Designing a minibinder against an ArsR family transcriptional regulator

The binder covers a mostly helical surface on an ArsR family transcriptional regulator from Roseburia, where methionine, phenylalanine and leucine side chains lie among charged ones, beside a short loop containing a proline. The binder has 75 residues and three helices.

Target sequence: MRSRVMEMESVFLDNLPDTANMILNILWDKNEEMCTAELTEAVNEVYNRRWEKGLIQEFINLLIRMDYVEKKRHGFRVYYTALGSDYEL

Starting binder: QAALPALSESQRERVVALKRRFFRAIDRGDLSKEERAAEGRRFLAGIEAFLSPEQYRALREIFLRHYSVLVGLPQ

This is the structural model for those sequences.
């Protein structure tokens, strides 16, 4: 990949969809690992939404692709946490 | 934002505007996977209209790398 492609990537890193930001805000405020069900409940409660877990999972996957969220596995359970470098944003 | 040297200021602003339209659509939360794919295609067609082929290819690649999981479009 050329530096030109990395510079163009910043167009998408400057801001995120509101749903993705809501998930990040929850992870930052809670400062803990959360599974998809917990995130869905928290987002819906805090932001007064009725989003399904499947939709939240897709936005979590976006955040992983963008390196804002890390997937953690504890046994058979999957949890998500905000990456530390994201605090600079 | 080490500037995108291949995009003019005007082009950059237009890309951002189309990106925001795309975000508003997917943030409704009531779109099917197929409808989100249509919004992704709408975004790509929109930027293609004013970008050079090289600019478009680069931005399309970046968009799909990040957003393909959300919109279900092949990379």
């Amino acid at each position: 990949m050329r530096s030109r492609v990395m510079e163009m990537e910043s167009v998408f890193l400057d801001n995120l969809p509101d749903t993705a930001n809501m998930i990040l805000n929850i992870l930052w405020d809670k400062n803990e690992e959360m599974c998809t069900a917990e995130l869905t409940e928290a987002v819906n409660e805090v932001y007064n939404r009725r989003w399904e877990k499947g939709l939240i999972q897709e936005f979590i996957n976006l955040l992983i692709r963008m390196d804002y969220v890390e997937k953690k596995r504890h046994g058979f359970r999957v949890y998500y946490t905000a990456l530390g470098s994201d605090y600079e944003l | 934002q080490a500037a995108l040297p291949a995009l003019s200021e005007s082009q950059r602003e237009r890309v951002v505007a189309l990106k925001r339209r795309f975000f508003r659509a997917i943030d409704r939360g009531d779109l099917s996977k197929e409808e989100r794919a249509a919004e992704g295609r709408r975004f790509l067609a929109g930027i293609e209209a004013f970008l050079s082929p090289e600019q478009y290819r680069a931005l399309r690649e970046i968009f799909l790398r990040h957003y393909s999981v959300l919109v279900g479009l092949p990379q």

None of these binders has been made or assayed, so every structure and every effect on binding is a prediction. Each step mutates the incumbent, meaning the best design so far, and is compared with it.

1. What do F23V and Y67F do together? They are expected to hurt badly, so the starting design stays. In the incumbent, F23 on helix 1 lies against the target's N15, L16 and P17 loop, while Y67 on helix 3 meets target F12, P17 and L62. Valine takes away one aromatic ring, and phenylalanine strips the hydroxyl from the other. The variant cannot be placed reliably on the target, and the blame cannot be divided between the mutations.

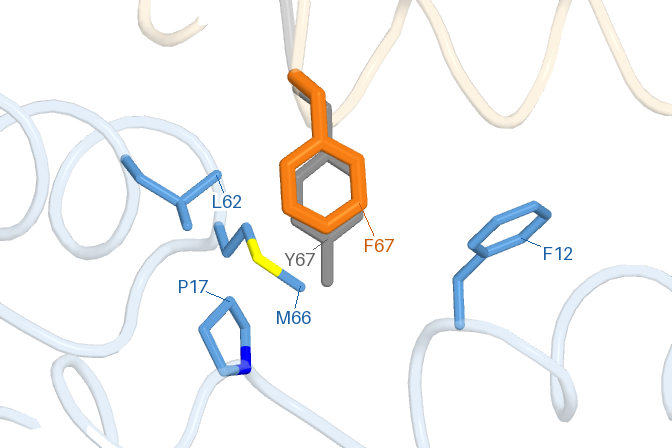
Y67F is shown near target F12, P17, L62 and M66, with the old side chain gray, the new one orange and target residues blue. Only one of the repeated predictions is pictured each time, with dashes for its possible hydrogen bonds; the text counts only contacts that most of the models share.

2. How does the binder fare with R28I, H66W and S68W? This set is also expected to hurt greatly and is dropped. Binder H66, on helix 3, hydrogen-bonds to target E9 and rests on target M66, whereas R28 and S68 only graze the target's W51 and R65, respectively. Two bulky tryptophans may crowd the interface, but the variant has no dependable bound arrangement in which to check this.

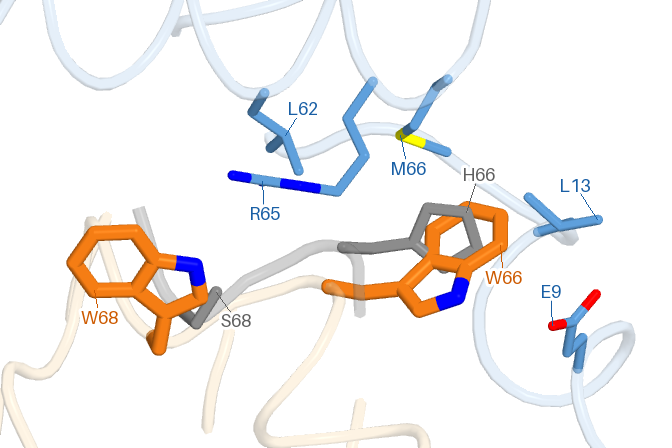
H66W and S68W appear with target E9, L13, L62, R65 and M66.

3. Does P5L, in the binder's opening loop, make a difference? It is expected to leave binding about the same and is not kept. The proline has no lasting contact with the target, while leucine reaches target M8. An added nonpolar contact from a possibly mobile loop seems to be worth little.

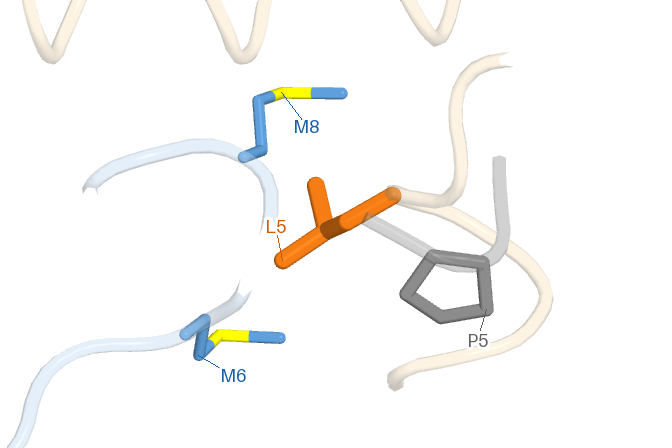
P5L is drawn beside target M6 and M8, with the old binder laid onto the new pose.

4. What about L4F with E54W? Little change is expected, and the incumbent stands. Binder L4, in the same loop, only brushes target E9. As phenylalanine it lies on target V5 and forms a backbone hydrogen bond with target R4, to no evident benefit. Position 54 on helix 3 makes no steady contact with either side chain.

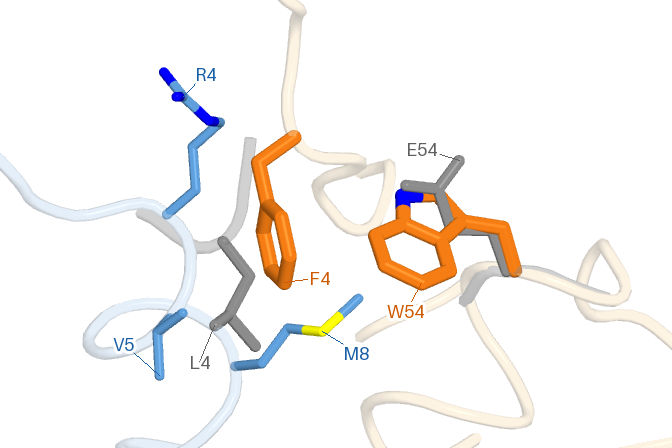
L4F and E54W are shown with target R4, V5 and M8, the old binder overlaid on the new pose.

5. What follows from A3P, K19L and Y67F? The trio is expected to hurt severely and is discarded. On helix 1, binder K19 hydrogen-bonds to target N15 and the backbone of target V11. Leucine sits against target V11 and F12, but its side chain cannot form those bonds. Binder F67 loses target P17, and the salt bridge from binder R12 to target D14 also goes. Position 3 stays out of contact. The lost polar links are a plausible cause, though no mutation is isolated.

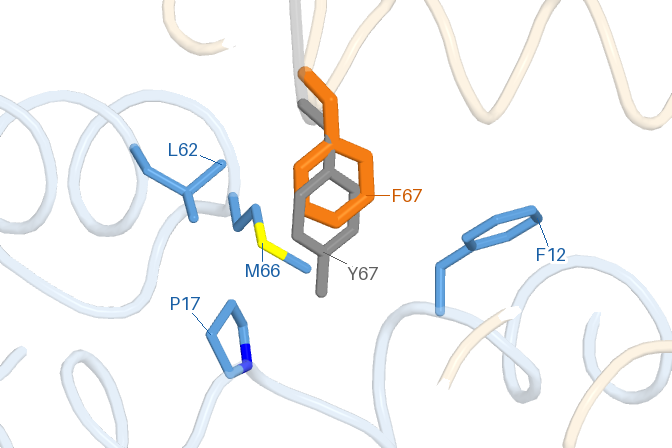
Y67F is seen among target F12, P17, L62 and M66.

6. How do F23V and V69E affect binding? They are expected to hurt, and neither is retained. The small V23 keeps target P17 but no longer reaches N15 or L16. On helix 3, V69 touches target N61, L62 and R65; glutamate gives up L62, hydrogen-bonds to N61 and forms a salt bridge with R65. Meanwhile binder R12 loses its salt bridge and binder K19 rearranges its hydrogen bonds. The new polar contacts may fail to offset a looser fit along helix 1.

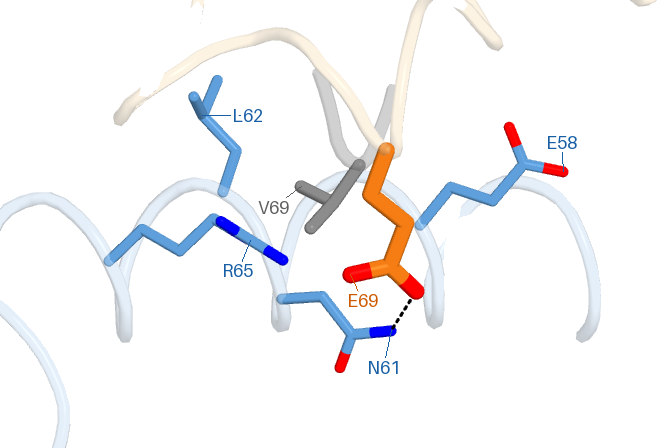
V69E is pictured with target E58, N61, L62 and R65.

7. What happens with H66L and V69P, both on helix 3? The pair is expected to help, and the variant becomes the incumbent. Leucine gives up the histidine's hydrogen bond to target E9, keeps target M66, and adds packing against target F12 and R65, with a backbone hydrogen bond to the latter. P69 retains only target R65, and binder Y67 slips off target P17. A medium-sized nonpolar side chain may suit the greasy patch at target F12 and M66, although proline's constraint on the backbone could also contribute.

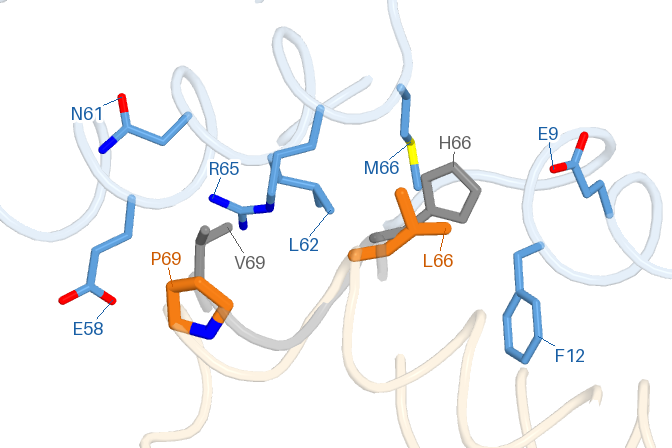
H66L and V69P are shown against target residues including E9, F12, N61, L62, R65 and M66.

8. Where do I26W and Y67F lead? They are expected to hurt a great deal, so the incumbent holds. I26 on helix 1 spans target P17 and F59, whereas tryptophan touches only F59. Neighbouring binder D27 loses target P17 and its hydrogen bonds to target T19, gaining a backbone bond with target R49 instead. Position 67 keeps target L62 and trades M66 for F12. The large indole may displace D27, but Y67F has now appeared in three heavy setbacks and is also suspect.

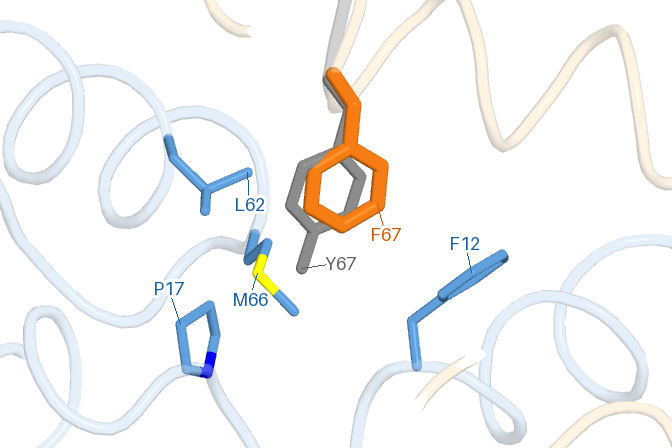
Y67F is displayed alongside target F12, P17, L62 and M66.

9. Does L70I on helix 3 matter? It is expected neither to help nor to hurt, and leucine stays. Both isomers lie against target E58 and F59, and isoleucine also reaches target L62. Nearby, binder L66 gains target L62 but loses its packing on target R65 and M66, so the mutation appears mainly to redistribute contacts.

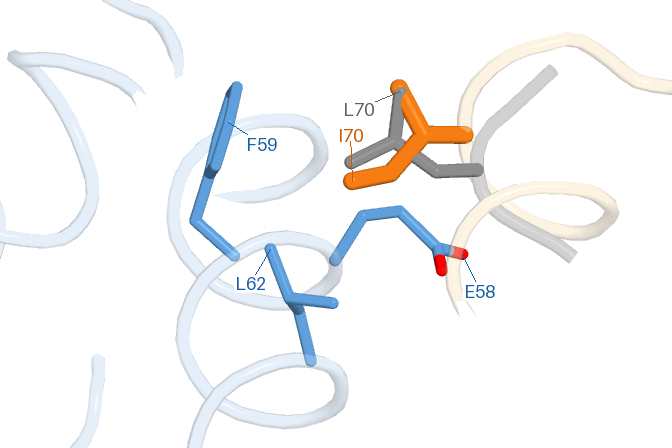
L70I is drawn with target E58, F59 and L62.

10. What is the effect of V16D on helix 1? This mutation is expected to help and is carried forward. Neither valine nor aspartate has a steady contact with the target, so direct contacts do not explain the gain. Elsewhere, binder K19 and L59 pick up packing on target V11, and binder Y67 regains target P17. The aspartate is about a helical turn from binder R12 and K19 and might help position these positive side chains, but that is conjecture.

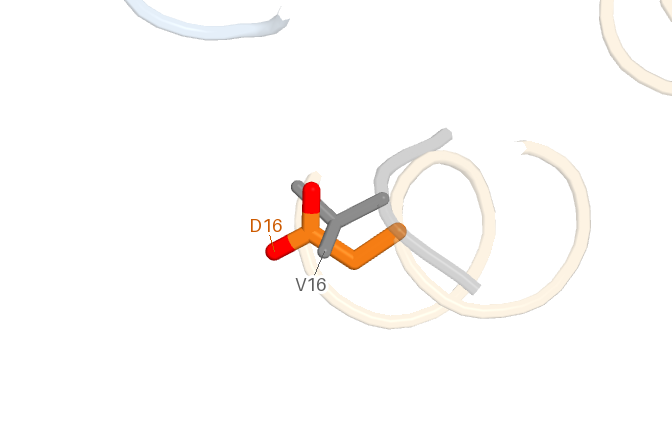
V16D is shown with no target residue close enough to draw.

11. How do S10E, I47V and A58V play out? Binding is expected to stay roughly level, and the set is passed over. Position 10 on helix 1 and position 47 on helix 2 have no stable target contact before or after. Position 58 on helix 3 touches target M8 as either alanine or valine, while binder L59 loses target V11.

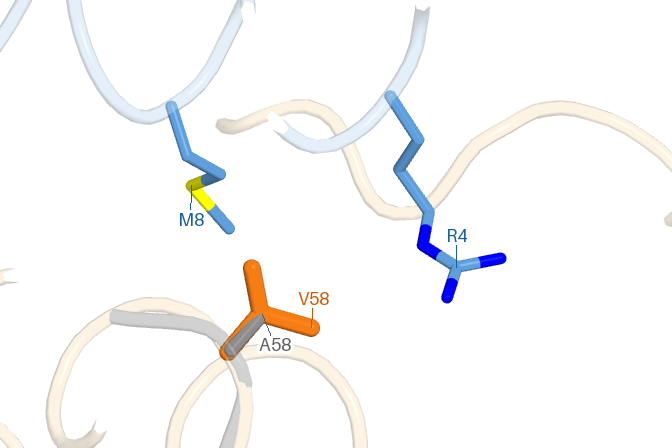
A58V appears next to target R4 and M8.

12. And A58V by itself? Again no real change is expected, so alanine remains. Valine meets the same target M8 and finds no new partner, which suggests that this spot tolerates a little more bulk without rewarding it.

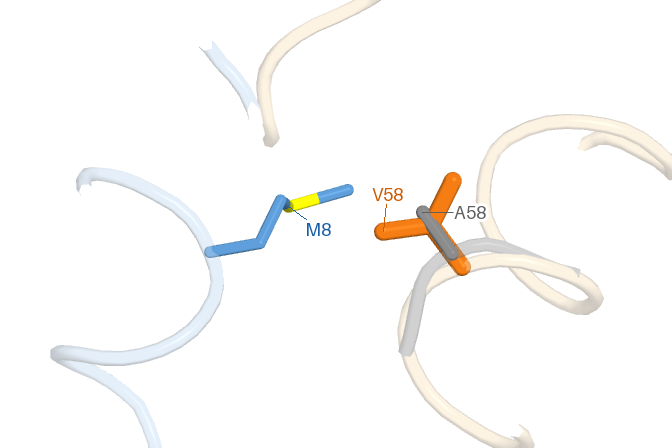
A58V is seen beside target M8.

13. What comes of L4Y, D27L and K33L? Together they are expected to hurt sharply and are rejected. In the incumbent, D27 on helix 1 hydrogen-bonds to the backbone of target D18 and T19 and to the T19 side chain, despite the like charge of D18. Aspartate suits the exposed backbone at the start of a helix, and leucine cannot bond there. Binder L4 rests on target R4, and binder K33 skims target E58. Losing D27 seems the likeliest cause, but the mutations come together and the variant finds no trustworthy placement.

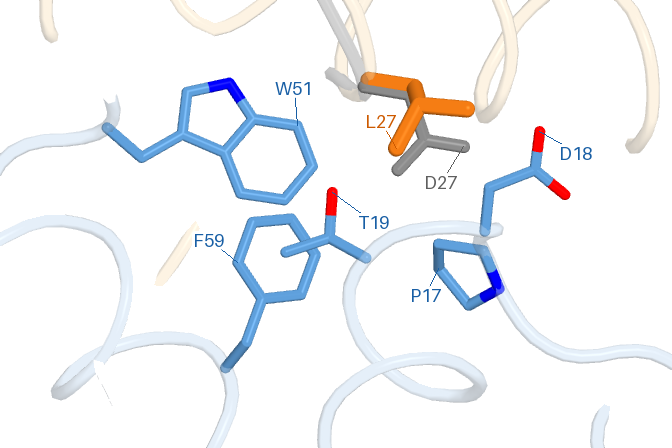
D27L is shown with target P17, D18, T19, W51 and F59, the variant laid onto the earlier design's pose.

14. How does the design respond to R12E, F23R and L59V? The combination is expected to hurt heavily and is set aside. Binder R12, on helix 1, touches target V11 and pairs with target D14; glutamate, charged like D14, does neither. R23 still lies along target N15, L16 and P17, but brings a charge to a partly nonpolar loop. On helix 3, V59 keeps target F12 and loses M8 and V11, while binder Q55 and A58 also part from M8. Any of these changes could contribute.

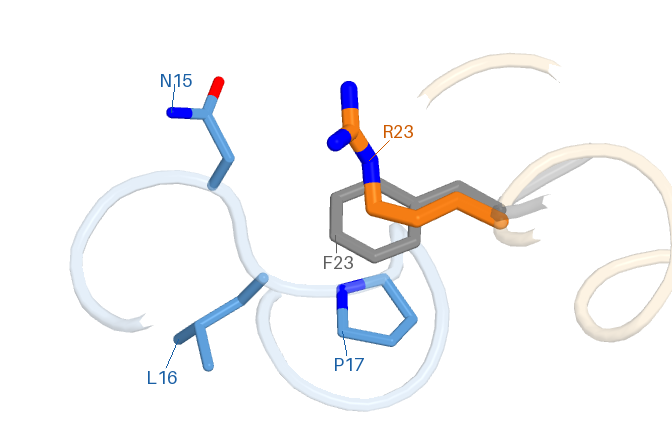
F23R is pictured against target N15, L16 and P17.

15. What do A2P and S10E bring? They are expected to make little difference, and the incumbent is unchanged. In the opening loop, A2 forms a backbone hydrogen bond with target R4, which proline merely brushes. Position 10 again has no lasting partner on the target. The bond to R4 therefore looks dispensable.

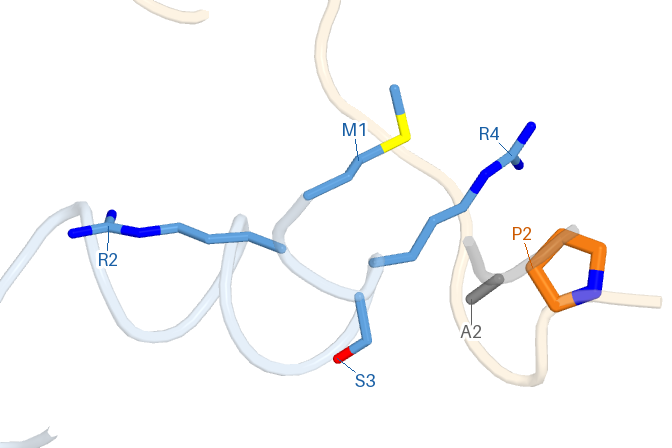
A2P is drawn near target M1, R2, S3 and R4.

16. What if A2P and S10E come with S68G? This version is expected to help, and all three mutations enter the incumbent. Comparison with step 15 points to S68G on helix 3, at least in the company of the other two. None of the new residues holds a steady target contact, and the bond to target R4 is gone, so the contacts leave the gain unexplained. Glycine might let the backbone relax beside binder P69.

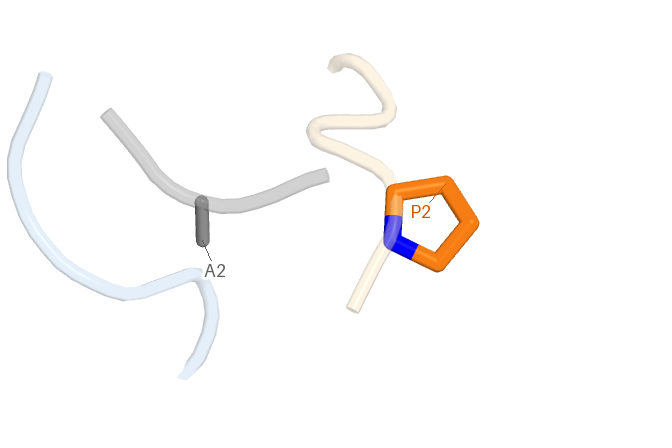
A2P is shown with the old binder laid onto the new pose and no target residue near enough to draw.

17. What results from R12E, F23L and L59A? They are expected to hurt badly, and the incumbent is kept. E12 again loses target V11 and the salt bridge to target D14, and A59 lets go of target M8 and V11. L23 still touches target N15, L16 and P17, yet binder K19 loses its hydrogen bond to N15 and binder I26 leaves target P17 and F59. As in step 14, charge reversal and reduced packing are plausible causes that cannot be separated.

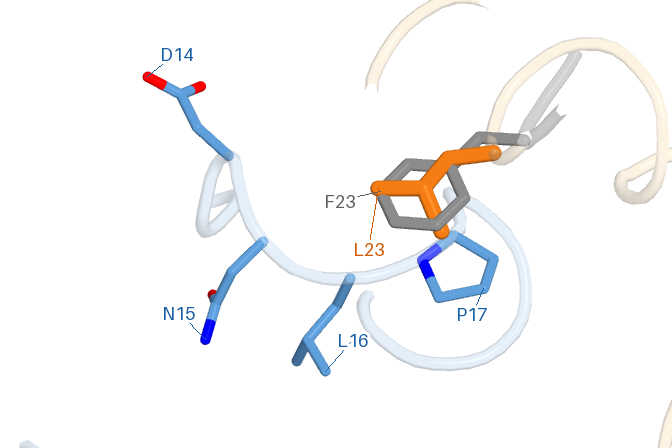
F23L appears with target D14, N15, L16 and P17.

The best design overall comes from step 16 and carries A2P, S10E, V16D, H66L, S68G and V69P. It is predicted to be a far better binder than the start, and its interface is modelled with confidence.

Final binder: QPALPALSEEQRERVDALKRRFFRAIDRGDLSKEERAAEGRRFLAGIEAFLSPEQYRALREIFLRLYGPLVGLPQ

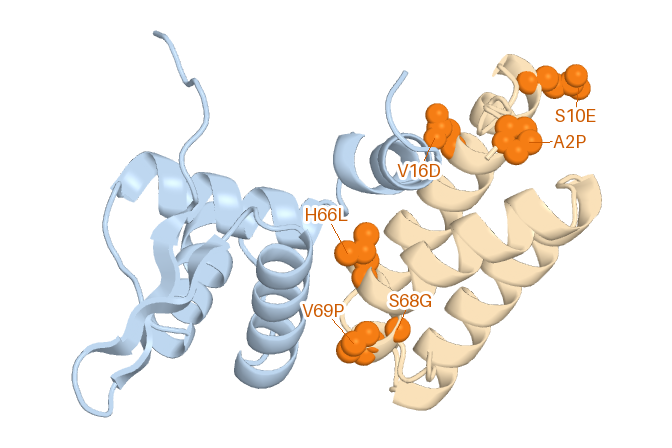
The whole final complex is shown with the target pale blue, the binder pale orange and the side chains that differ from the start as orange spheres.

On helix 1, the predictions favor polar anchors around a nonpolar centre. Binder R12 supplies a positive charge for target D14, K19 donates hydrogen bonds to target V11 and N15, and D27 accepts them from target D18 and T19. Aromatic F23 and branched I26 cover the loop around target P17. Every variant altering these positions is predicted to bind less well, although each also carries other mutations.

On helix 3, the predictions favor leucine at 59 against target M8 and V11, leucine at 66 against target F12 and M66, and tyrosine at 67, followed by glycine and proline. Leucine and isoleucine serve about equally at 70. Binder F43, I62 and F63 also surround target F12, and binder R36 pairs with target E58, but no step varies them. Away from direct contact, aspartate is favored over valine at 16.

Extra hydrophobic bulk in the opening loop or at 58 earns no predicted benefit. The changes to avoid, judging from the combinations in which they appear, are reversing the charge at 12, making 19 or 27 nonpolar, replacing the ring at 23, shrinking 59, removing the hydroxyl at 67, and putting tryptophan at 26 or 66.